# Antibody Fv edits against large ribosomal subunit protein bL25

Target, large ribosomal subunit protein bL25 (residues unprefixed): MITINATVRDVKDQVKGASRRLRAKNKFPAVVYGGTEQAISIVLEQDVITNLESKPGFYGEPLTLMIDDKANNVKVQAVQRHPFKPKFTHIDFMRVYTQ

Starting Fv (heavy chain H: and light chain L:, each numbered sequentially): VH: QVQLVQSGAEVKKPGASVKVSCKASGYTFTEYFINWVRQAPGQGLEWMGDIHPRVGFPQYDKKFQGRVTMTRDTSISTAYMELSRLRSDDTAVYYCARIEIDAIGPAGFDVWGQGTTVTVSS VL: DIQMTQSPSFLSASVGDRVTITCRASQGISIYLAWYQQKPEKAPKRLIYAADNLESGVPSRFSGSGSGTEFTLTISSLQPEDFATYYCQQNKYLPLTFGQGTKLEIK

Co-folded model of the target and the binder:
Amino acid sequence: MITINATVRDVKDQVKGASRRLRAKNKFPAVVYGGTEQAISIVLEQDVITNLESKPGFYGEPLTLMIDDKANNVKVQAVQRHPFKPKFTHIDFMRVYTQ
Amino acid sequence: QVQLVQSGAEVKKPGASVKVSCKASGYTFTEYFINWVRQAPGQGLEWMGDIHPRVGFPQYDKKFQGRVTMTRDTSISTAYMELSRLRSDDTAVYYCARIEIDAIGPAGFDVWGQGTTVTVSS
Amino acid sequence: DIQMTQSPSFLSASVGDRVTITCRASQGISIYLAWYQQKPEKAPKRLIYAADNLESGVPSRFSGSGSGTEFTLTISSLQPEDFATYYCQQNKYLPLTFGQGTKLEIK
Repeated sequence: MITINATVRDVKDQVKGASRRLRAKNKFPAVVYGGTEQAISIVLEQDVITNLESKPGFYGEPLTLMIDDKANNVKVQAVQRHPFKPKFTHIDFMRVYTQ
Repeated sequence: QVQLVQSGAEVKKPGASVKVSCKASGYTFTEYFINWVRQAPGQGLEWMGDIHPRVGFPQYDKKFQGRVTMTRDTSISTAYMELSRLRSDDTAVYYCARIEIDAIGPAGFDVWGQGTTVTVSS
Repeated sequence: DIQMTQSPSFLSASVGDRVTITCRASQGISIYLAWYQQKPEKAPKRLIYAADNLESGVPSRFSGSGSGTEFTLTISSLQPEDFATYYCQQNKYLPLTFGQGTKLEIK
């Protein structure tokens, strides 16, 4: 099972232009949505995700997203990429629940 | 310049359906969830659901599950809400409102459409 | 569902008065609360987000406070344009829910 560590995006960092500043620091935003809670905006590191993307099961299988020491079962639902560089601009994660 | 422009007022009979459009301009449509909120005459605000603009996945309040369908068309930056099997207590102003995907949760809705009045009467 | 209860439901006040509106959540919602102002026949307008952050362009006489289950909106010196209905909204759990509203009228 792939595990990703993430932090909740600070409210102050959710203003205009903040996403561009994150990407300048080799980070990018992502969202976790679905289920019974409101979506959560998080921050991810380019190098970490690039490494994990190469592993089997990153796409199409559930993975564990640790947000503030809480485990979230999610899957990658959509990915946004830079048109000319090998970098992510955003990832959409959907919450999945075990039956 | 950022705005959400909704379709015009509708008068419907009980049992009919209504589809309200919400056209976005002045911003990147795929960066914001679109939410739908209604307000009956003299009443408060009631959240109905939302739609993820990139994924197209909707989430509905259980109260409307089975009667509401939320969709979007990214090629024209437009979201839609369709409510079926209308009854007189569905008479309300229907709003679309956006929330940035990267700012969701604590931020609330920063831009609202002008509202669409739907009247359901015999 | 999270129930949001505003107090008072109706408030009559004079220009220059200090006004406080409270909002109570039926369970903890951290800072996931917004305040909106709505004038007759207009869409709501966001005033406060994340419990205490003032929206750009909103006068500094407006302020928000609170976390968890208890929240307040304060208008330090009421102006004529502030007579409206005010709503709180929790943004932590689905379905998103609003308070019943506080109608603020001129005395």

All structures and effects on binding described here are computed rather than measured.

## H:Phe57→Val, H:Asp102→Glu and L:Leu96→Gln

In the starting design, H:Phe57 rests against Tyr33 and Met94, and L:Leu96 grazes Gln38. H:Asp102, in CDR-H3, forms a salt bridge with Arg9 and hydrogen bonds with Ser19, Ser41 and His90.

Predicted binding is improved, and this variant becomes the running best. H:Glu102 pairs with Arg23, keeps the Ser19 bond and makes a backbone hydrogen bond to Arg9. The other edited positions retain their partners, while H:Gln59 gains a bond to the Glu37 backbone. The longer acid may suit this basic patch, although its contribution is not isolated.

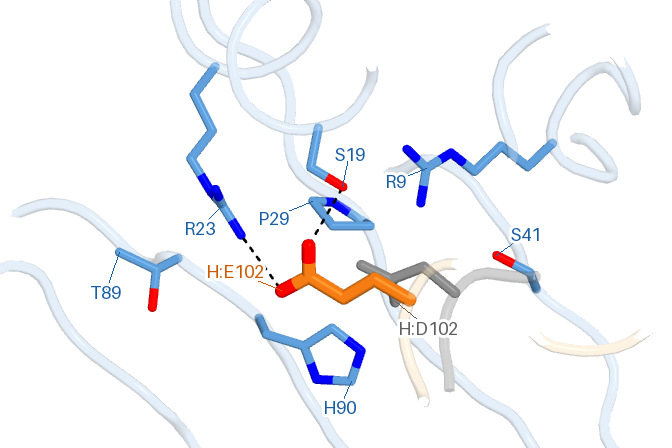
H:Asp102→Glu near Arg9, Ser19 and Arg23, with the old side chain gray, the new one orange and target residues blue. The close-ups each come from a single predicted structure, whose polar contacts are dashed; only those that persist from model to model count as bonds in the text.

## H:Gln59→Trp, L:Asn91→Tyr and L:Leu94→Gln

H:Gln59, in CDR-H2, hydrogen-bonds to the backbone of Gly35 and Glu37. In CDR-L3, L:Asn91 makes a backbone bond to Gln38, and L:Leu94 lies against Glu37 and Gln38.

Predicted affinity is much lower than for the running best. The complex cannot be placed reliably, so crowding of this target loop by the new rings is only a guess.

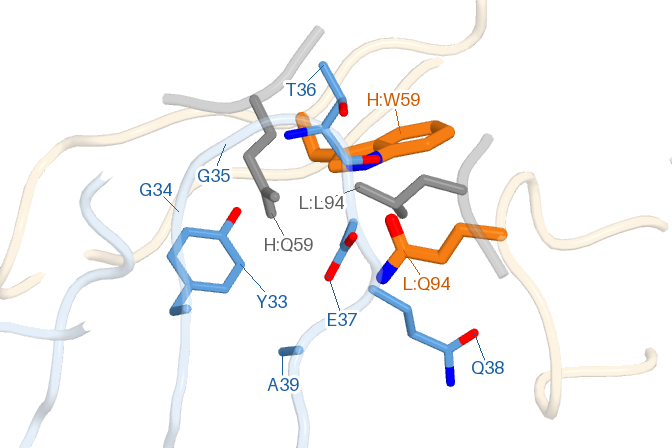
H:Gln59→Trp and L:Leu94→Gln beside the target stretch from Tyr33 to Ala39.

## H:Phe33→Tyr, H:Ile51→Met and L:Tyr49→Phe

H:Phe33, in CDR-H1, lightly contacts Val31 and Ala39. H:Ile51 has no stable partner, and framework residue L:Tyr49 brushes Val15.

Together the edits sharply reduce predicted binding. H:Tyr33 packs against the target's Tyr33, which H:Met51 just reaches and to which H:His52 gains a backbone bond. These contacts do not explain the loss.

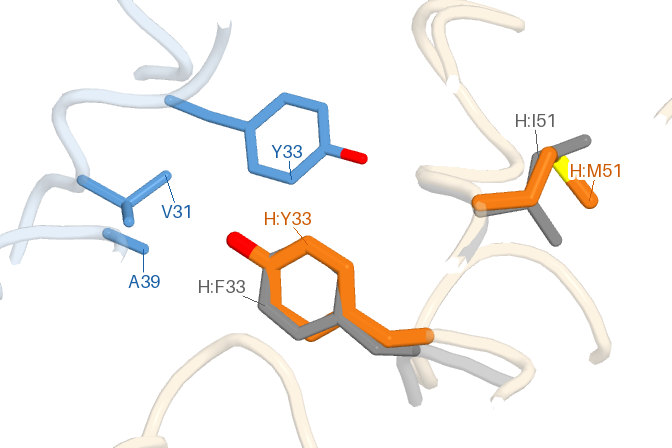
H:Phe33→Tyr and H:Ile51→Met with target Val31, Tyr33 and Ala39.

## H:Asp50→Tyr, H:Val55→Tyr and L:Tyr93→Ala

In CDR-H2, H:Asp50 makes no lasting contact and H:Val55 sits against Gln77. L:Tyr93 skims Gln38.

The variant has far lower predicted affinity, and its binding geometry is uncertain. The added aromatic bulk may be hard to accommodate, but there are no dependable contacts to confirm this.

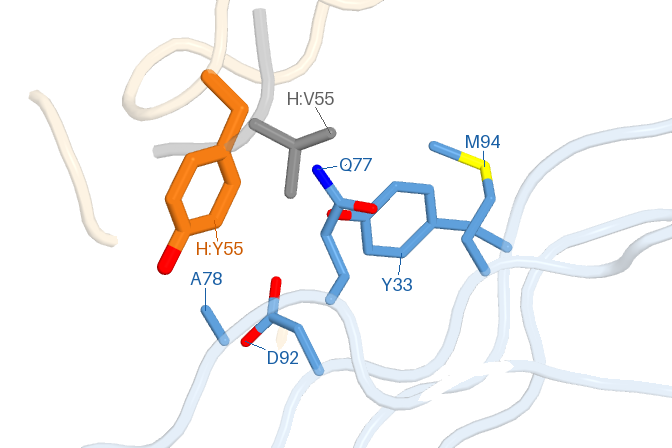
H:Val55→Tyr near Tyr33, Gln77 and Met94.

## H:Phe33→Asn and L:Asn91→Leu

H:Phe33 lies at the edge of Val31 and Ala39, while L:Asn91 has its backbone bond to Gln38.

Predicted binding is greatly reduced. H:Asn33 finds no steady partner, and L:Leu91 only grazes Gln38. Although L:Leu94 gains Thr36, H:Val57 loses Tyr33 and H:Gln59 loses its bonds to Gly35 and Glu37. Either edit could be loosening the neighboring contacts.

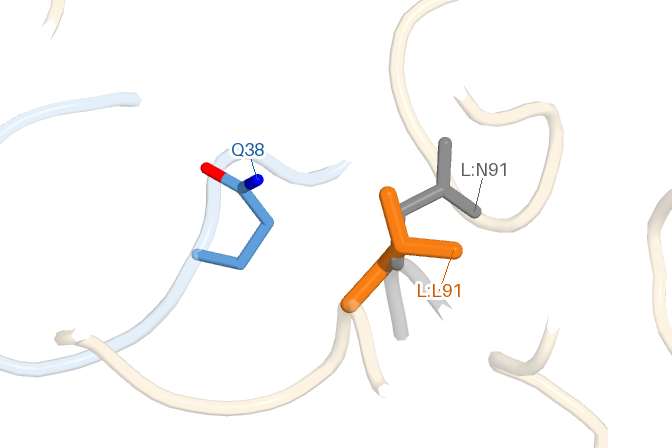
L:Asn91→Leu next to Gln38.

## H:His52→Tyr and L:Asn91→Leu

H:His52, in CDR-H2, packs against Tyr33 and hydrogen-bonds to Asp92. L:Asn91 again starts out bonded to Gln38.

Here predicted affinity is much lower. H:Tyr52 keeps the histidine's partners and adds Val31 and His90, but L:Leu91 lacks the Gln38 bond. The Fv also shifts, so that H:Val57 leaves Tyr33 and Met94 and H:Gln59 releases Gly35. Local gains seem to come at the expense of the wider fit.

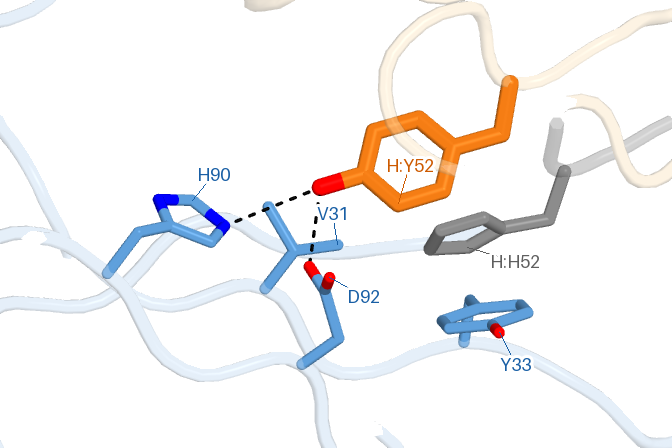
H:His52→Tyr among Val31, Tyr33, His90 and Asp92.

## H:His52→Leu, H:Val57→Met and H:Pro106→Met

H:His52 engages Tyr33 and Asp92, H:Val57 covers Tyr33 and Met94, and H:Pro106 in CDR-H3 rests on Val11 and Gln14.

The result is reduced predicted binding. H:Met106 preserves the proline's contacts, but H:Leu52 cannot hydrogen-bond to Asp92 through its side chain, and H:Met57 retains only Met94. H:Gln59 also loses its bonds to the target backbone. Weaker polar anchoring of CDR-H2 is a plausible cause.

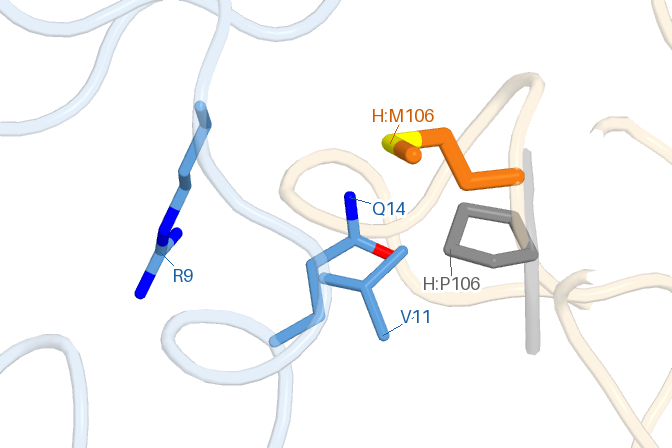
H:Pro106→Met with Arg9, Val11 and Gln14.

## H:Pro58→Leu, L:Ile31→Phe and L:Tyr93→His

H:Pro58 has no persistent target contact. L:Ile31, in CDR-L1, packs against Val11, and L:Tyr93 marginally contacts Gln38.

Relative to the running best, predicted affinity is far lower. L:Phe31 still meets Val11, but neighboring L:Tyr32 no longer does. L:His93 brushes Glu37 and Gln38, and H:Leu58 stays unengaged. Such modest changes explain little, though removing the proline might relax CDR-H2.

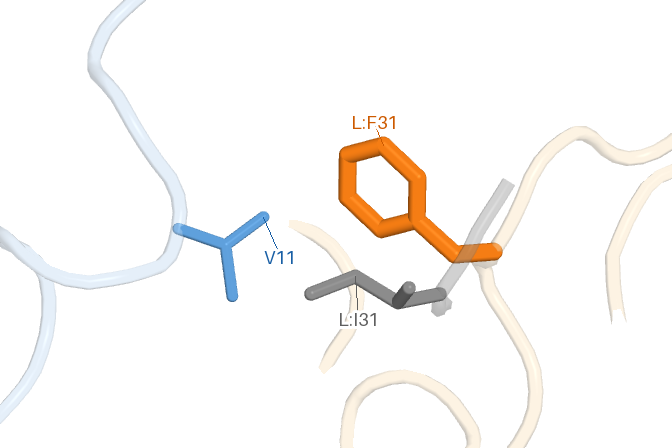
L:Ile31→Phe beside Val11.

## H:His52→Leu, H:Val55→Ser and L:Asn91→Thr

H:His52 bonds to Asp92 alongside Tyr33, H:Val55 contacts Gln77, and L:Asn91 bonds to Gln38.

Predicted binding is strongly reduced. H:Leu52 touches Tyr33 and Asp92 without a hydrogen bond, H:Ser55 trades Gln77 for a bond to Tyr33, and L:Thr91 scarcely reaches Gln38. H:Gln59 again releases Gly35 and Glu37. The lost hydrogen bonds probably outweigh those gained, but no single edit can be blamed.

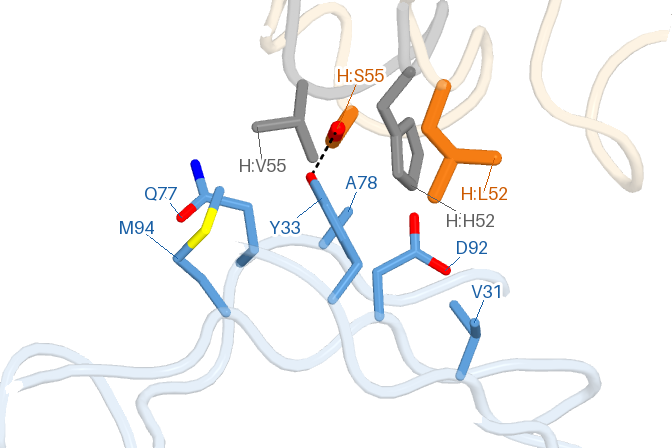
H:His52→Leu and H:Val55→Ser near Tyr33, Gln77 and Asp92.

## H:Val57→Phe, H:Ile104→Pro and L:Leu94→Asn

H:Val57, which reverts to its starting residue, contacts Tyr33 and Met94. H:Ile104 in CDR-H3 lies on Ala39, and L:Leu94 on Glu37 and Gln38.

This combination gives much lower predicted affinity. H:Phe57 adds Gly34 and H:Pro104 adds Ser41, but L:Asn94 makes only glancing contacts. H:Gln59 loses Glu37, and H:Glu102 loses Pro29. Proline may constrain CDR-H3 unfavorably, and the polar asparagine may pack less well than leucine.

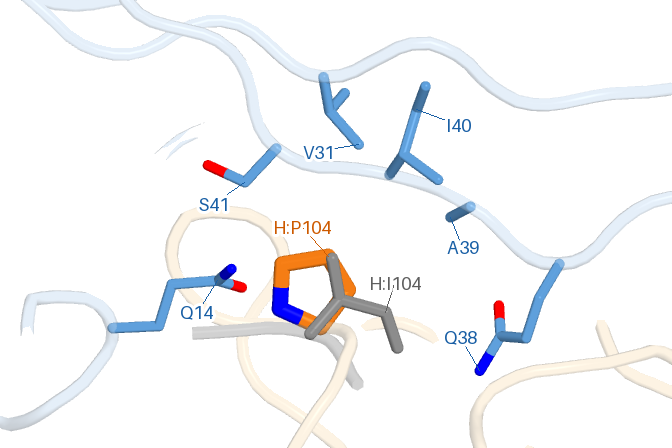
H:Ile104→Pro with Gln14, Ala39, Ile40 and Ser41.

## H:Gly105→Asn, H:Pro106→Thr and L:Glu55→Asp

Neither H:Gly105 in CDR-H3 nor L:Glu55 in CDR-L2 contacts the target consistently. H:Pro106 meets Val11 and Gln14.

Predicted affinity is higher, and all three edits pass into the running best. H:Asn105 hydrogen-bonds to the backbone of Arg9 and Ser41 and makes a backbone bond to Gln14. H:Ile104 also gains a backbone bond to Gln14, along with packing against Ile40. H:Thr106 keeps only Gln14, and L:Asp55 remains unengaged. The new polar network is the likeliest explanation, since an amide can both donate and accept hydrogen bonds, though replacing the proline may help it form.

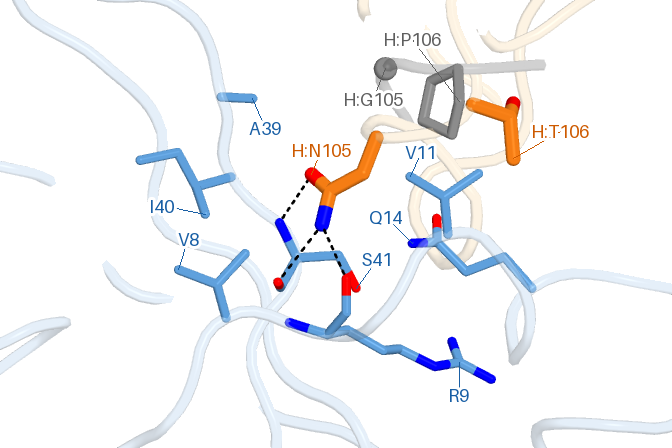
H:Gly105→Asn and H:Pro106→Thr near Arg9, Val11, Gln14 and Ser41.

## H:Ile104→Leu and H:Thr106→Arg

H:Ile104 now spans Ala39, Ile40 and Ser41 and bonds to Gln14, which H:Thr106 also touches.

With these edits, predicted binding is reduced. H:Leu104 keeps the Gln14 bond but packs only against Ala39, while H:Arg106 adds a bond to the Gln14 backbone. Isoleucine's branching may fit this strand better, although a cost from arginine cannot be excluded.

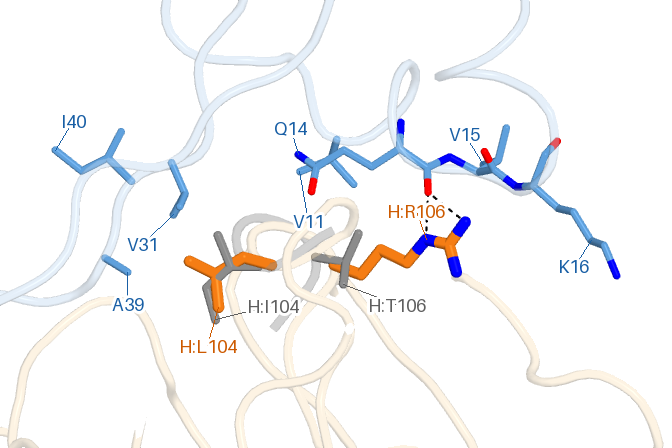
H:Ile104→Leu and H:Thr106→Arg with Gln14, Ala39 and Ile40.

## H:Ile101→Lys and L:Tyr49→Phe

H:Ile101, in CDR-H3, makes a hydrophobic contact with Val31, and L:Tyr49 lightly touches Val15.

A steep fall in predicted affinity follows. H:Lys101 leaves Val31, bonds to Ser41 and Gln80, and forms a salt bridge with Asp92. Meanwhile H:Arg54 loses its own Asp92 salt bridge and its His90 bond, and L:Phe49 grazes Val11. The lysine appears to compete for an acid that is already paired.

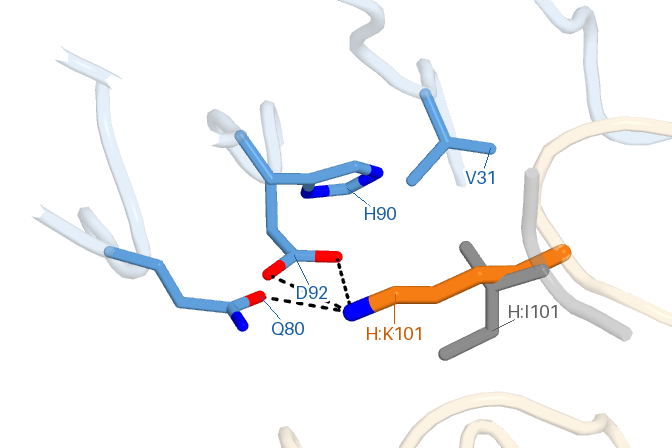
H:Ile101→Lys among Val31, Gln80, His90 and Asp92.

## H:Ala107→Gly and L:Asn91→Thr

H:Ala107, in CDR-H3, has no stable target partner, and L:Asn91 holds its backbone bond to Gln38.

Predicted binding is improved, making this variant the running best. L:Thr91 preserves the bond, unlike in the earlier variant containing it, so its effect seems to depend on context. H:Gly107 remains unengaged, while L:Tyr49 gains packing against Val11. A subtle resettling of the loops is possible, but the contacts offer little explanation.

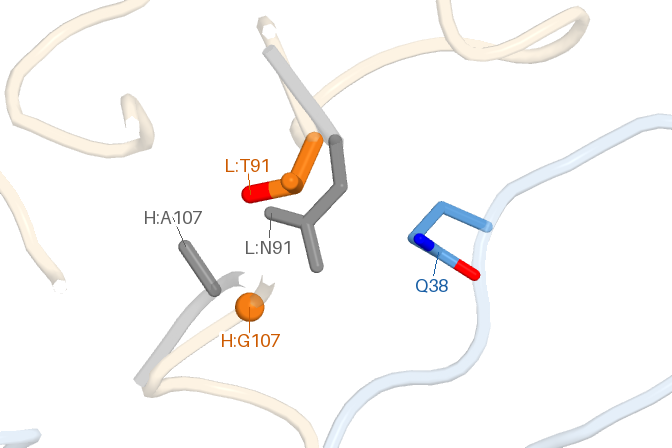
L:Asn91→Thr and H:Ala107→Gly, shown with Gln38.

## H:Phe33→Val, H:Ile101→Gln and H:Glu102→Asn

H:Phe33 now packs against target Val31, Tyr33 and Ala39, and H:Ile101 shares Val31. H:Glu102 pairs with Arg23 and bonds to Arg9 and Ser19.

Predicted affinity is far lower. H:Val33 loses steady contact, and H:Gln101 and H:Asn102 both bond to Ser41 and His90. The Arg23 salt bridge disappears, as do hydrogen bonds from H:Asp50 and H:His52. Losing both hydrophobic cover and a charge pair probably accounts for the decline.

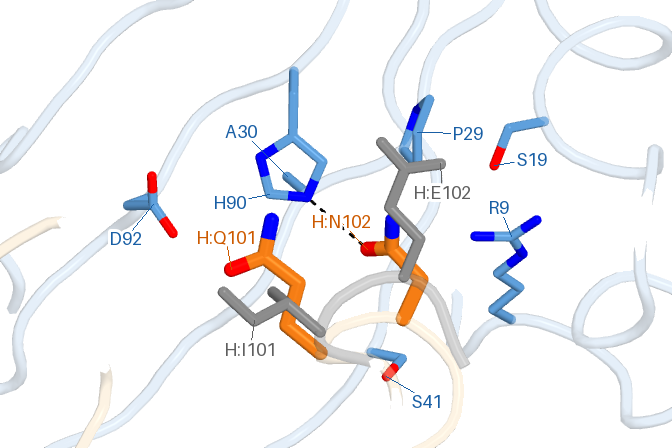
H:Glu102→Asn and H:Ile101→Gln near Arg9, Ser19, Ser41 and His90.

## The resulting design

The overall best carries H:Phe57→Val, H:Asp102→Glu, H:Gly105→Asn, H:Pro106→Thr, H:Ala107→Gly, L:Glu55→Asp, L:Asn91→Thr and L:Leu96→Gln. Its predicted affinity is much higher than that of the starting Fv, and its interface is modelled with confidence.

Final Fv: VH: QVQLVQSGAEVKKPGASVKVSCKASGYTFTEYFINWVRQAPGQGLEWMGDIHPRVGVPQYDKKFQGRVTMTRDTSISTAYMELSRLRSDDTAVYYCARIEIEAINTGGFDVWGQGTTVTVSS VL: DIQMTQSPSFLSASVGDRVTITCRASQGISIYLAWYQQKPEKAPKRLIYAADNLDSGVPSRFSGSGSGTEFTLTISSLQPEDFATYYCQQTKYLPQTFGQGTKLEIK

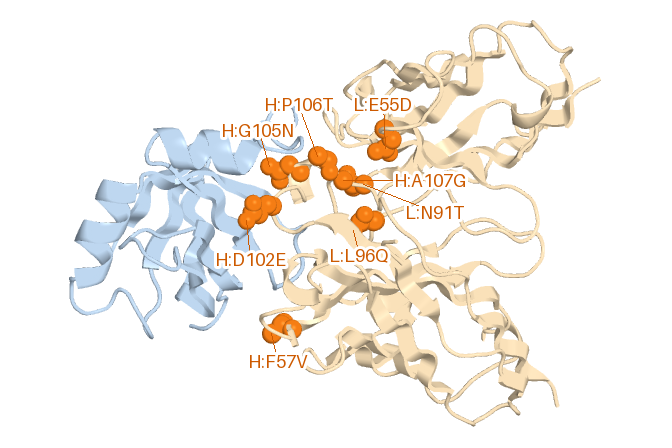
The final complex, with the target pale blue, the binder pale orange and side chains that differ from the start as orange spheres.

## What the predictions favor

Because every variant combines edits, these preferences are inferences. In CDR-H3, the predictions favor isoleucine at H:101 against Val31 and at H:104 along Ala39 to Ser41. They also favor a long acid at H:102 that reaches Arg23, and a small amide at H:105 that bonds to the target backbone.

Around target Tyr33, the preferred arrangement has phenylalanine at H:33 and compact hydrophobic residues at H:55 and H:57. H:His52 and H:Arg54 supply polar partners for Asp92. The loop from Gly34 to Gln38 is held by the amide of H:Gln59, the packing of L:Leu94 and a backbone bond from a small polar residue at L:91.

Variants fare worse in prediction when they put bulky residues at L:91, polar residues at H:101 or L:94, or replacements at H:33 or H:52. New contacts are best avoided when they displace established ones, especially those of H:Gln59 and H:Arg54.